# Minibinder variants against a bacterial DUF4313 domain-containing protein

A proline in a loop of the target, a bacterial DUF4313 domain-containing protein, lay against both the N-terminal loop and the third helix of a 71-residue minibinder. The site continued across neighboring strands to a short helix. All structures and binding outcomes here were computed, and none was measured.

Target: MNKQLEMESRFSGKVKLELEINAYRDNDRMYIGLVQVDGEYPEHFADLTVNISAPCPDYCGYVDTNNCPELEGFIEKHGLGEFTGLMGGSGFCSYPLYLFNPEKLREIAPEDMALFERTVMGITPDRVPEERRAL

Starting binder: NARFFAPGQKLGPKVQAAKDRYLELESEIAGDDEKLDEILAALGEDAAEFQRILDVVRFADRMAEAQARNR

The two are predicted to dock like this:
């Protein structure tokens, strides 16, 4: 069962979010999305990560602070990752590179994270290339 | 590649601390893989996190090197 995380949004006040974790289709980078769960129905709230052309190490991701500046505080409040100090550029925008904590992500979104690690990171010896993760 | 990163970027404090710790240990290891294995074993559950931080340090070094070549 996924854990709920609180975020203070400038426009929505306090919201309760779950993480959605998957792989970007074109380069297998970790995607992290935020789903709002304190309403009548789950709703996509924001993408936490953004898939820019700059190189990205494993378990890292560029954070979409240009669309949602509160994301850095949210990541740090819940121990989801550490700012590396590196900023990656794309067009006129700059995005902070975070090293995410997979132990924490497994705790918060155990099913998504297990699937991601099995199919993309090669953590299980029975990984099959034709069983690509869906986006 | 170097065009994606501004010059003179600094590592974050946790990543910098792990780099400093590794450089201390590297001088003690002197390229001895058995000593490295012993250090990682002593870290136990923290070894994976330490290794991931070191991978970020190596990534940053590669990016800085590429940036220097492109000036």
């Amino acid at each position: 069962m996924n854990k709920q995380l609180e975020m203070e949004s400038r426009f929505s006040g306090k919201v309760k979010l779950e993480l959605e974790i998957n792989a970007y289709r074109d380069n297998d980078r970790m995607y992290i999305g935020l789903v709002q769960v304190d309403g009548e129905y789950p709703e996509h709230f924001a993408d936490l990560t953004v898939n820019i052309s700059a190189p990205c190490p494993d378990y890292c991701g560029y954070v979409d602070t240009n669309n949602c500046p509160e994301l850095e505080g949210f990541i740090e409040k819940h121990g989801l990752g550490e700012f590396t100090g590196l900023m990656g550029g794309s067009g006129f925008c700059s995005y902070p590179l975070y090293l995410f904590n997979p132990e924490k992500l497994r705790e918060i979104a155990p099913e998504d994270m297990a699937l991601f690690e099995r199919t993309v990171m090669g953590i299980t010896p029975d990984r099959v290339p034709e069983e690509r993760r869906a986006l | 590649n170097a065009r994606f990163f501004a010059p003179g970027q600094k590592l974050g404090p946790k990543v910098q601390a792990a780099k400093d710790r590794y450089l201390e240990l590297e001088s003690e290891i002197a390229g001895d893989d058995e000593k490295l294995d012993e250090i990682l074993a002593a870290l136990g559950e923290d070894a994976a996190e330490f290794q991931r931080i070191l991978d970020v340090v190596r990534f940053a070094d590669r990016m800085a090197e590429a940036q220097a070549r492109n000036r």

Each variant was made from the incumbent, the best design so far, and compared with it. Residues belong to the binder unless assigned to the target.

Variant 1. Phe59Met replaced a ring in helix 3 that packed against target Pro55, Pro57, Leu86 and Leu97. The prediction was that it left the binder binding less tightly. No reliable pose emerged. A flexible methionine probably filled this nonpolar patch less well than a flat ring.

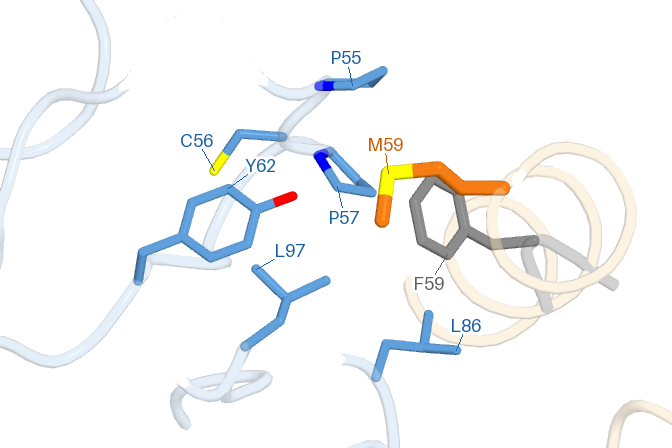
Phe59Met near target Pro55, Pro57, Leu86 and Leu97, with the old side chain gray, the new one orange and target residues blue. Dashes in these pictures mark polar contacts in a single prediction; the description keeps to bonds found in a majority of the models.

Variant 2. Phe59Tyr added a hydroxyl to the same ring, among the target's prolines and leucines. The computed outcome was a large loss of binding. The binder could not be placed with confidence, perhaps because the hydroxyl lacked room or a hydrogen-bonding partner.

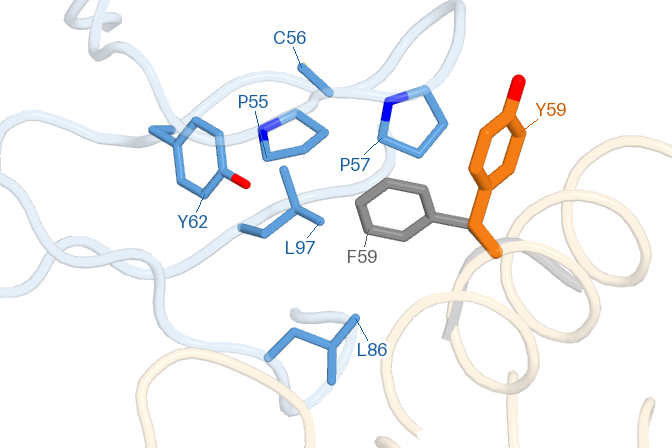
Phe59Tyr laid onto the incumbent's pose, near target Pro55, Pro57, Leu86 and Leu97.

Variant 3. Lys14Ala removed a helix 1 side chain that lay against target Glu82 and formed a salt bridge with it. When this was modeled, the complex was destabilized. Alanine made no lasting contact and the binder shifted, suggesting that the charge pair helped hold it in position.

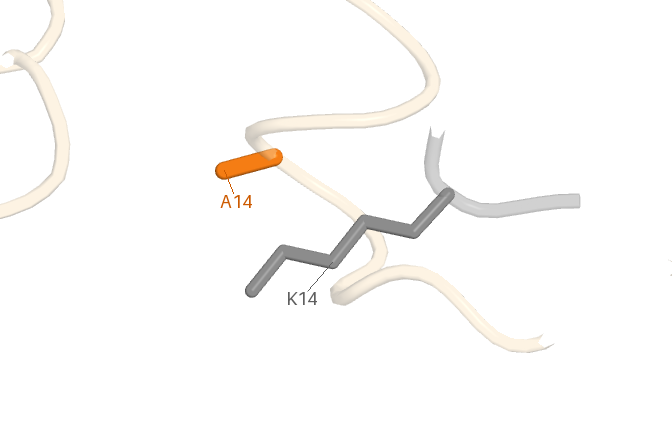
Lys14Ala, with the old binder laid onto the new pose and no target residue close enough to draw.

Variant 4. Gly12Ile altered a loop residue whose backbone hydrogen-bonded to that of target Thr84. Following the mutation, the binder was predicted to bind more weakly. Isoleucine kept the bond and added packing on target Phe83 and Thr84, so the contacts did not explain the loss. A bulky, branched side chain may have strained the loop.

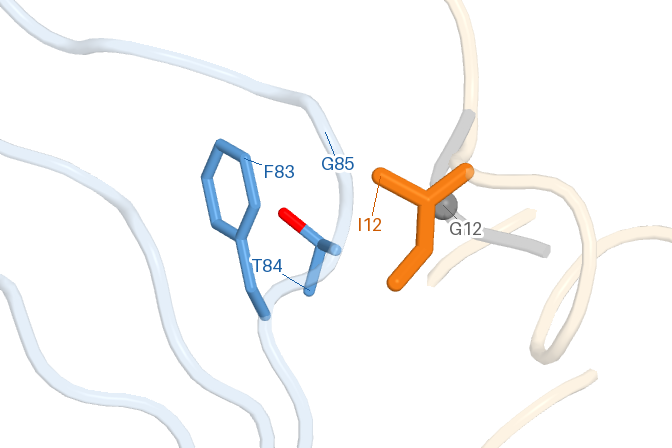
Gly12Ile beside target Phe83, Thr84 and Gly85.

Variant 5. Val15Arg changed a helix 1 residue that only grazed target Phe83 and Thr84. It was expected to leave the binder binding far less tightly. No dependable pose was found, possibly because a long, charged side chain could not fit where valine had sat.

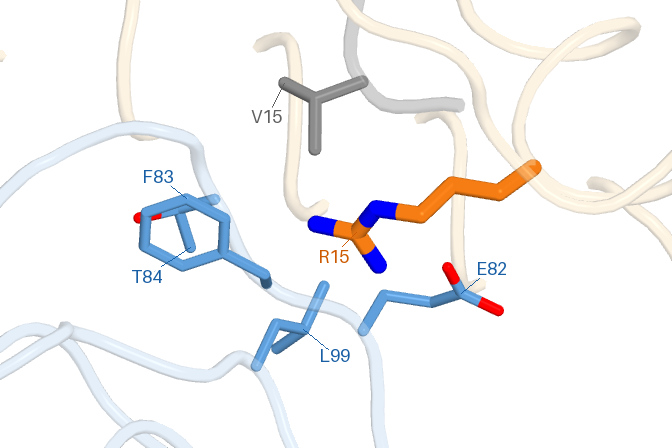
Val15Arg laid onto the incumbent's pose, near target Glu82, Phe83, Thr84 and Leu99.

Variant 6. Arg52Phe replaced a helix 3 arginine that packed on target Tyr59, Leu99 and Pro102 and formed a salt bridge with target Glu103. The predicted outcome was a large loss of binding. The pose became uncertain. A ring offered nonpolar surface but presumably could not make up for the missing charge.

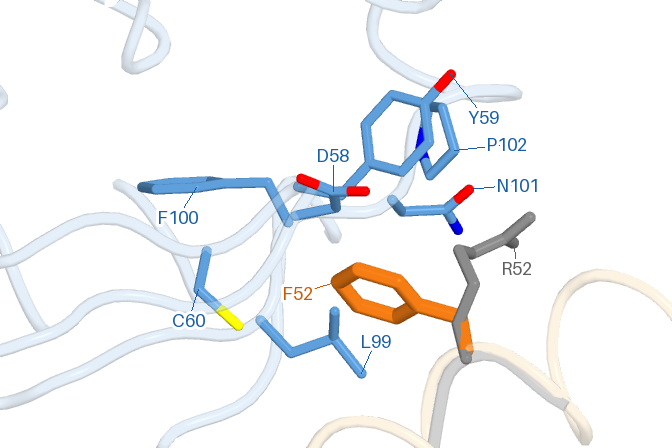
Arg52Phe laid onto the incumbent's pose, near target Tyr59, Leu99 and Pro102.

Variant 7. Arg52Asp put a short acid in place of the arginine that paired with target Glu103. In the model, the complex was strongly destabilized. There was no trustworthy pose. Aspartate likely gave up the long chain's packing and also repelled the glutamate.

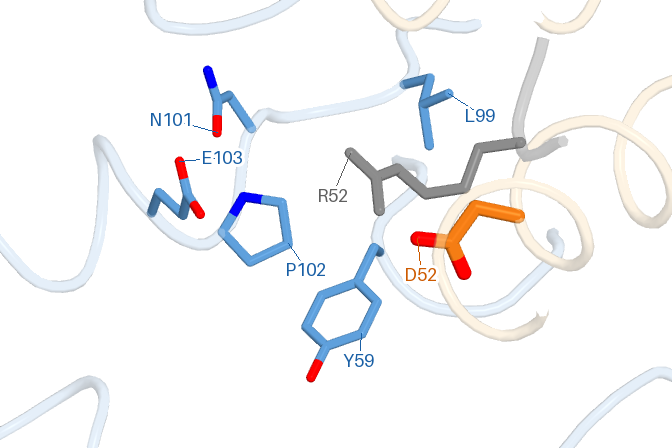
Arg52Asp near target Tyr59, Leu99, Pro102 and Glu103.

Variant 8. Arg52Glu placed a longer acid at that position, again facing target Glu103. The binder was computed to bind much more weakly. Its placement remained unresolved. Together, the substitutions here suggested a need for both reach and positive charge.

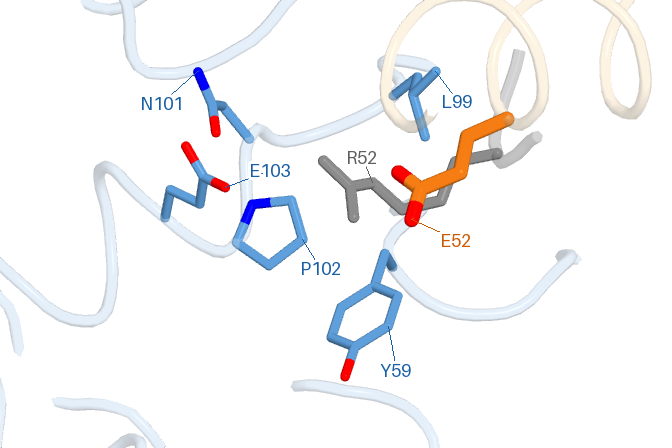
Arg52Glu near target Tyr59, Leu99, Pro102 and Glu103.

Variant 9. Phe59Val shrank the side chain resting on target Pro55, Pro57, Leu86 and Leu97. By prediction, it left the binder binding less tightly. Valine kept the other contacts but did not reach target Leu97. The binder shifted, bringing Phe5 onto target Gly89 and Arg62 onto target Pro55, while Arg52 left target Leu99. Valine was apparently too small for the patch.

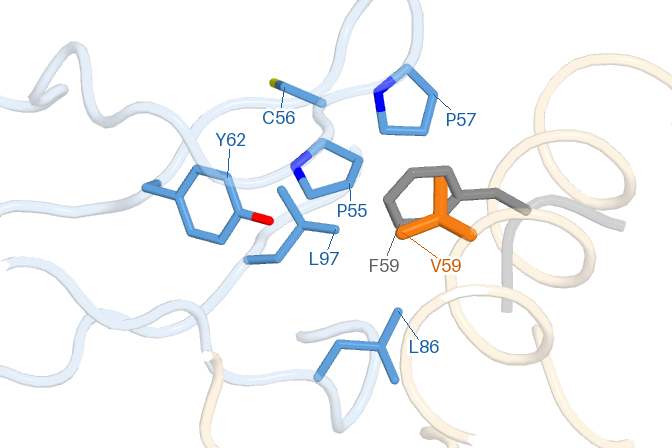
Phe59Val near target Pro55, Pro57, Leu86 and Leu97.

Variant 10. Ala47Pro changed a residue at the start of helix 3 that had no persistent target contact. The computed outcome was a large gain in binding, and the variant became the incumbent. Proline made no steady contact either, but Ile53 now packed on target Leu99, and Asp46 came near the like-charged target Glu103. Proline often suits a helix's first turn and may have steadied this one for binding.

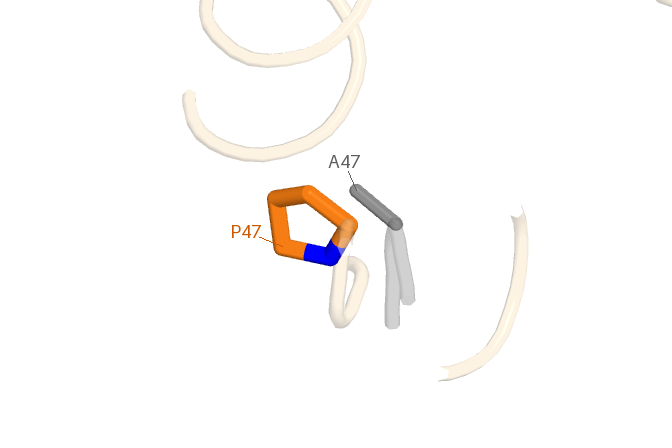
Ala47Pro, with no target residue close enough to draw.

Variant 11. Gly12Ser added a small polar side chain where the loop's backbone bonded to target Thr84. When it was modeled, the complex was stabilized, and the mutation was carried forward alongside Ala47Pro. Serine kept that bond, packed on target Thr84 and hydrogen-bonded to the backbone of target Phe83. It probably gained a polar anchor without isoleucine's bulk.

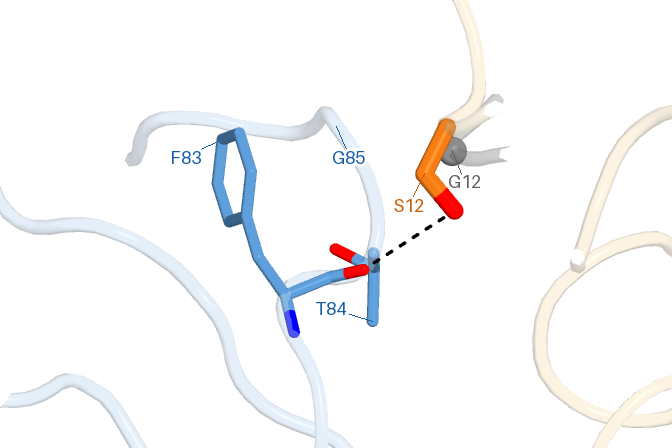
Gly12Ser beside target Phe83, Thr84 and Gly85.

Variant 12. Asp20Glu lengthened a helix 1 acid that had no regular contact with the target. Afterward, the binder was predicted to bind about as strongly as before, and the incumbent stayed. Glutamate also remained clear of the target, consistent with a conservative change outside the interface.

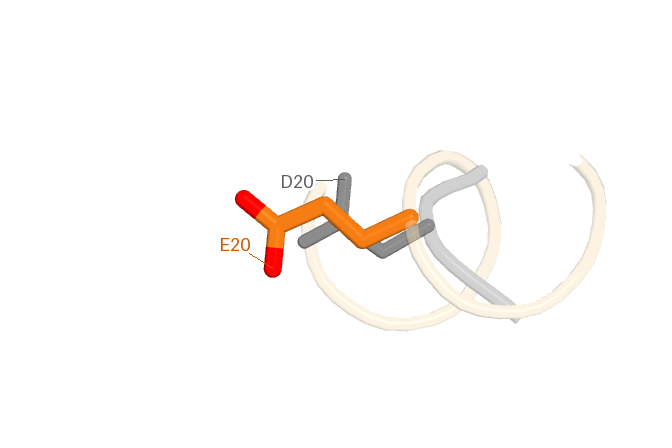
Asp20Glu, with no target residue close enough to draw.

Variant 13. Leu11Ser replaced a loop leucine that brushed target Thr84, Gly85 and Leu86. It was expected to leave the binder binding far less tightly. Serine packed on target Thr84, and in a shifted pose Ser12 gained hydrogen bonds to target Glu82 and the target Phe83 backbone. However, Phe4 lost its packing on target Ser53 and its backbone bond to target Gly89, and Phe5 left target Met87. Leucine may have braced the loop that presented both rings.

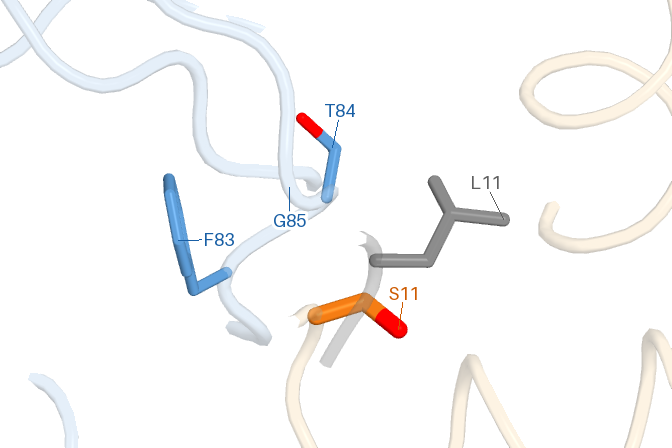
Leu11Ser near target Phe83, Thr84 and Gly85, with the old binder laid onto the new pose.

Variant 14. Tyr22Lys exchanged a helix 1 ring that packed on Leu135, the target's C-terminal residue. The predicted outcome was a large loss of binding. Lysine held no contact with the target, suggesting that this leucine needed a broad, largely nonpolar partner.

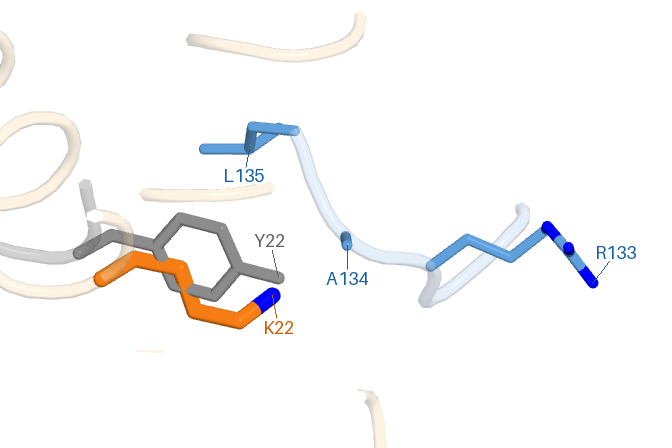
Tyr22Lys near target Arg133, Ala134 and Leu135.

Variant 15. Ala60Pro altered a residue well inside helix 3 that lightly touched target Leu86. The modeled complex was greatly destabilized. Proline packed on that leucine, but neighboring Phe59 lost target Leu86 and Leu97. Lacking a backbone amide hydrogen, a mid-helix proline probably distorted the helix and displaced the ring.

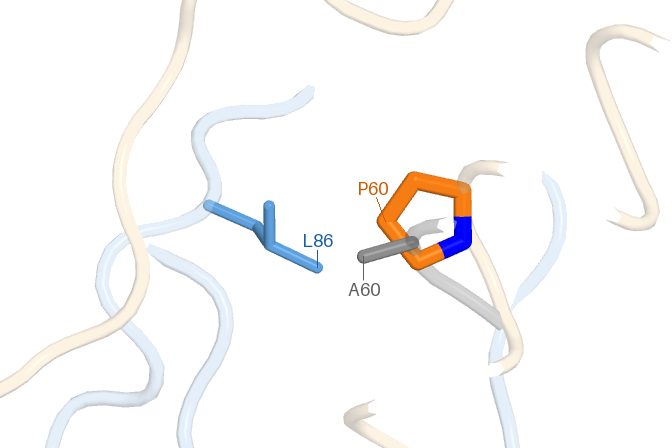
Ala60Pro beside target Leu86.

Variant 16. Leu54Arg replaced a helix 3 leucine in marginal contact with target Leu135. Following the mutation, the binder was computed to bind much more weakly. Arginine made no stable target contact. So small a lost contact hardly explained the result, and the charge may also have disturbed the binder's own packing.

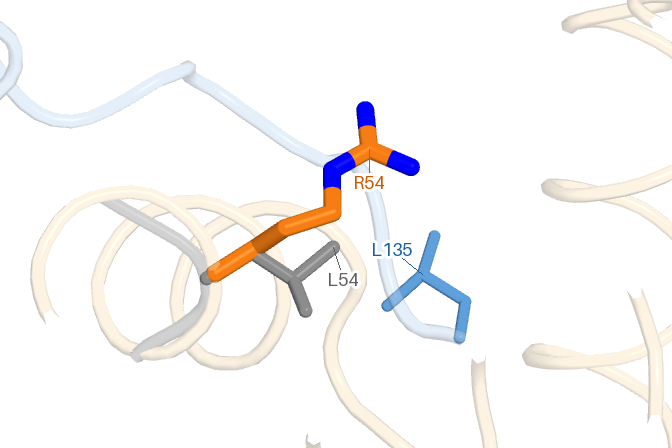
Leu54Arg near target Leu135.

The best design overall was Gly12Ser/Ala47Pro, which had a confidently modeled interface and was predicted to bind far better than the starting binder.

Final binder: NARFFAPGQKLSPKVQAAKDRYLELESEIAGDDEKLDEILAALGEDPAEFQRILDVVRFADRMAEAQARNR

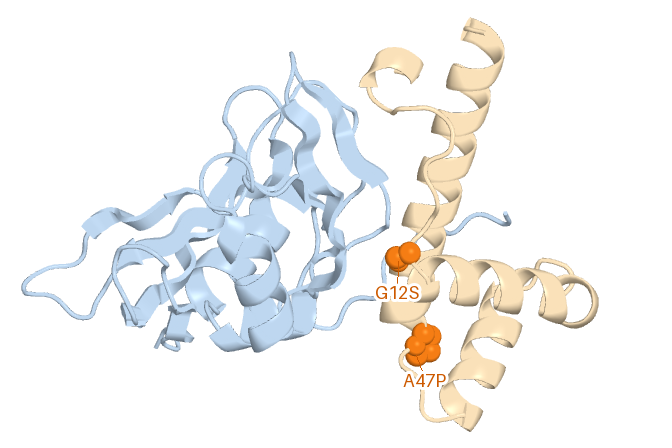
The final complex, with the target pale blue, the binder pale orange and the Gly12Ser/Ala47Pro side chains as orange spheres.

The predictions favored phenylalanine at binder position 59, filling the patch of target Pro55, Pro57, Leu86 and Leu97. They also favored long, positive side chains, with Arg52 facing target Glu103 and Lys14 facing target Glu82. In the N-terminal loop, they preferred a small polar residue at position 12 to bond with the target backbone, and leucine at 11, which seemed to support Phe4 and Phe5. Target Leu135 was best met by Tyr22 and Leu54. Asp37 and Arg58 also engaged the target's tail, at Arg132 and Arg133 respectively, but were never varied.

Proline was favored at position 47, where helix 3 began, and disfavored within that helix at 60. The other changes to avoid, by these predictions, were a smaller, more flexible or hydroxyl-bearing residue at 59, loss of positive charge at 14 or 52, branched bulk at 12, a small polar residue at 11, and long basic side chains at 15, 22 or 54.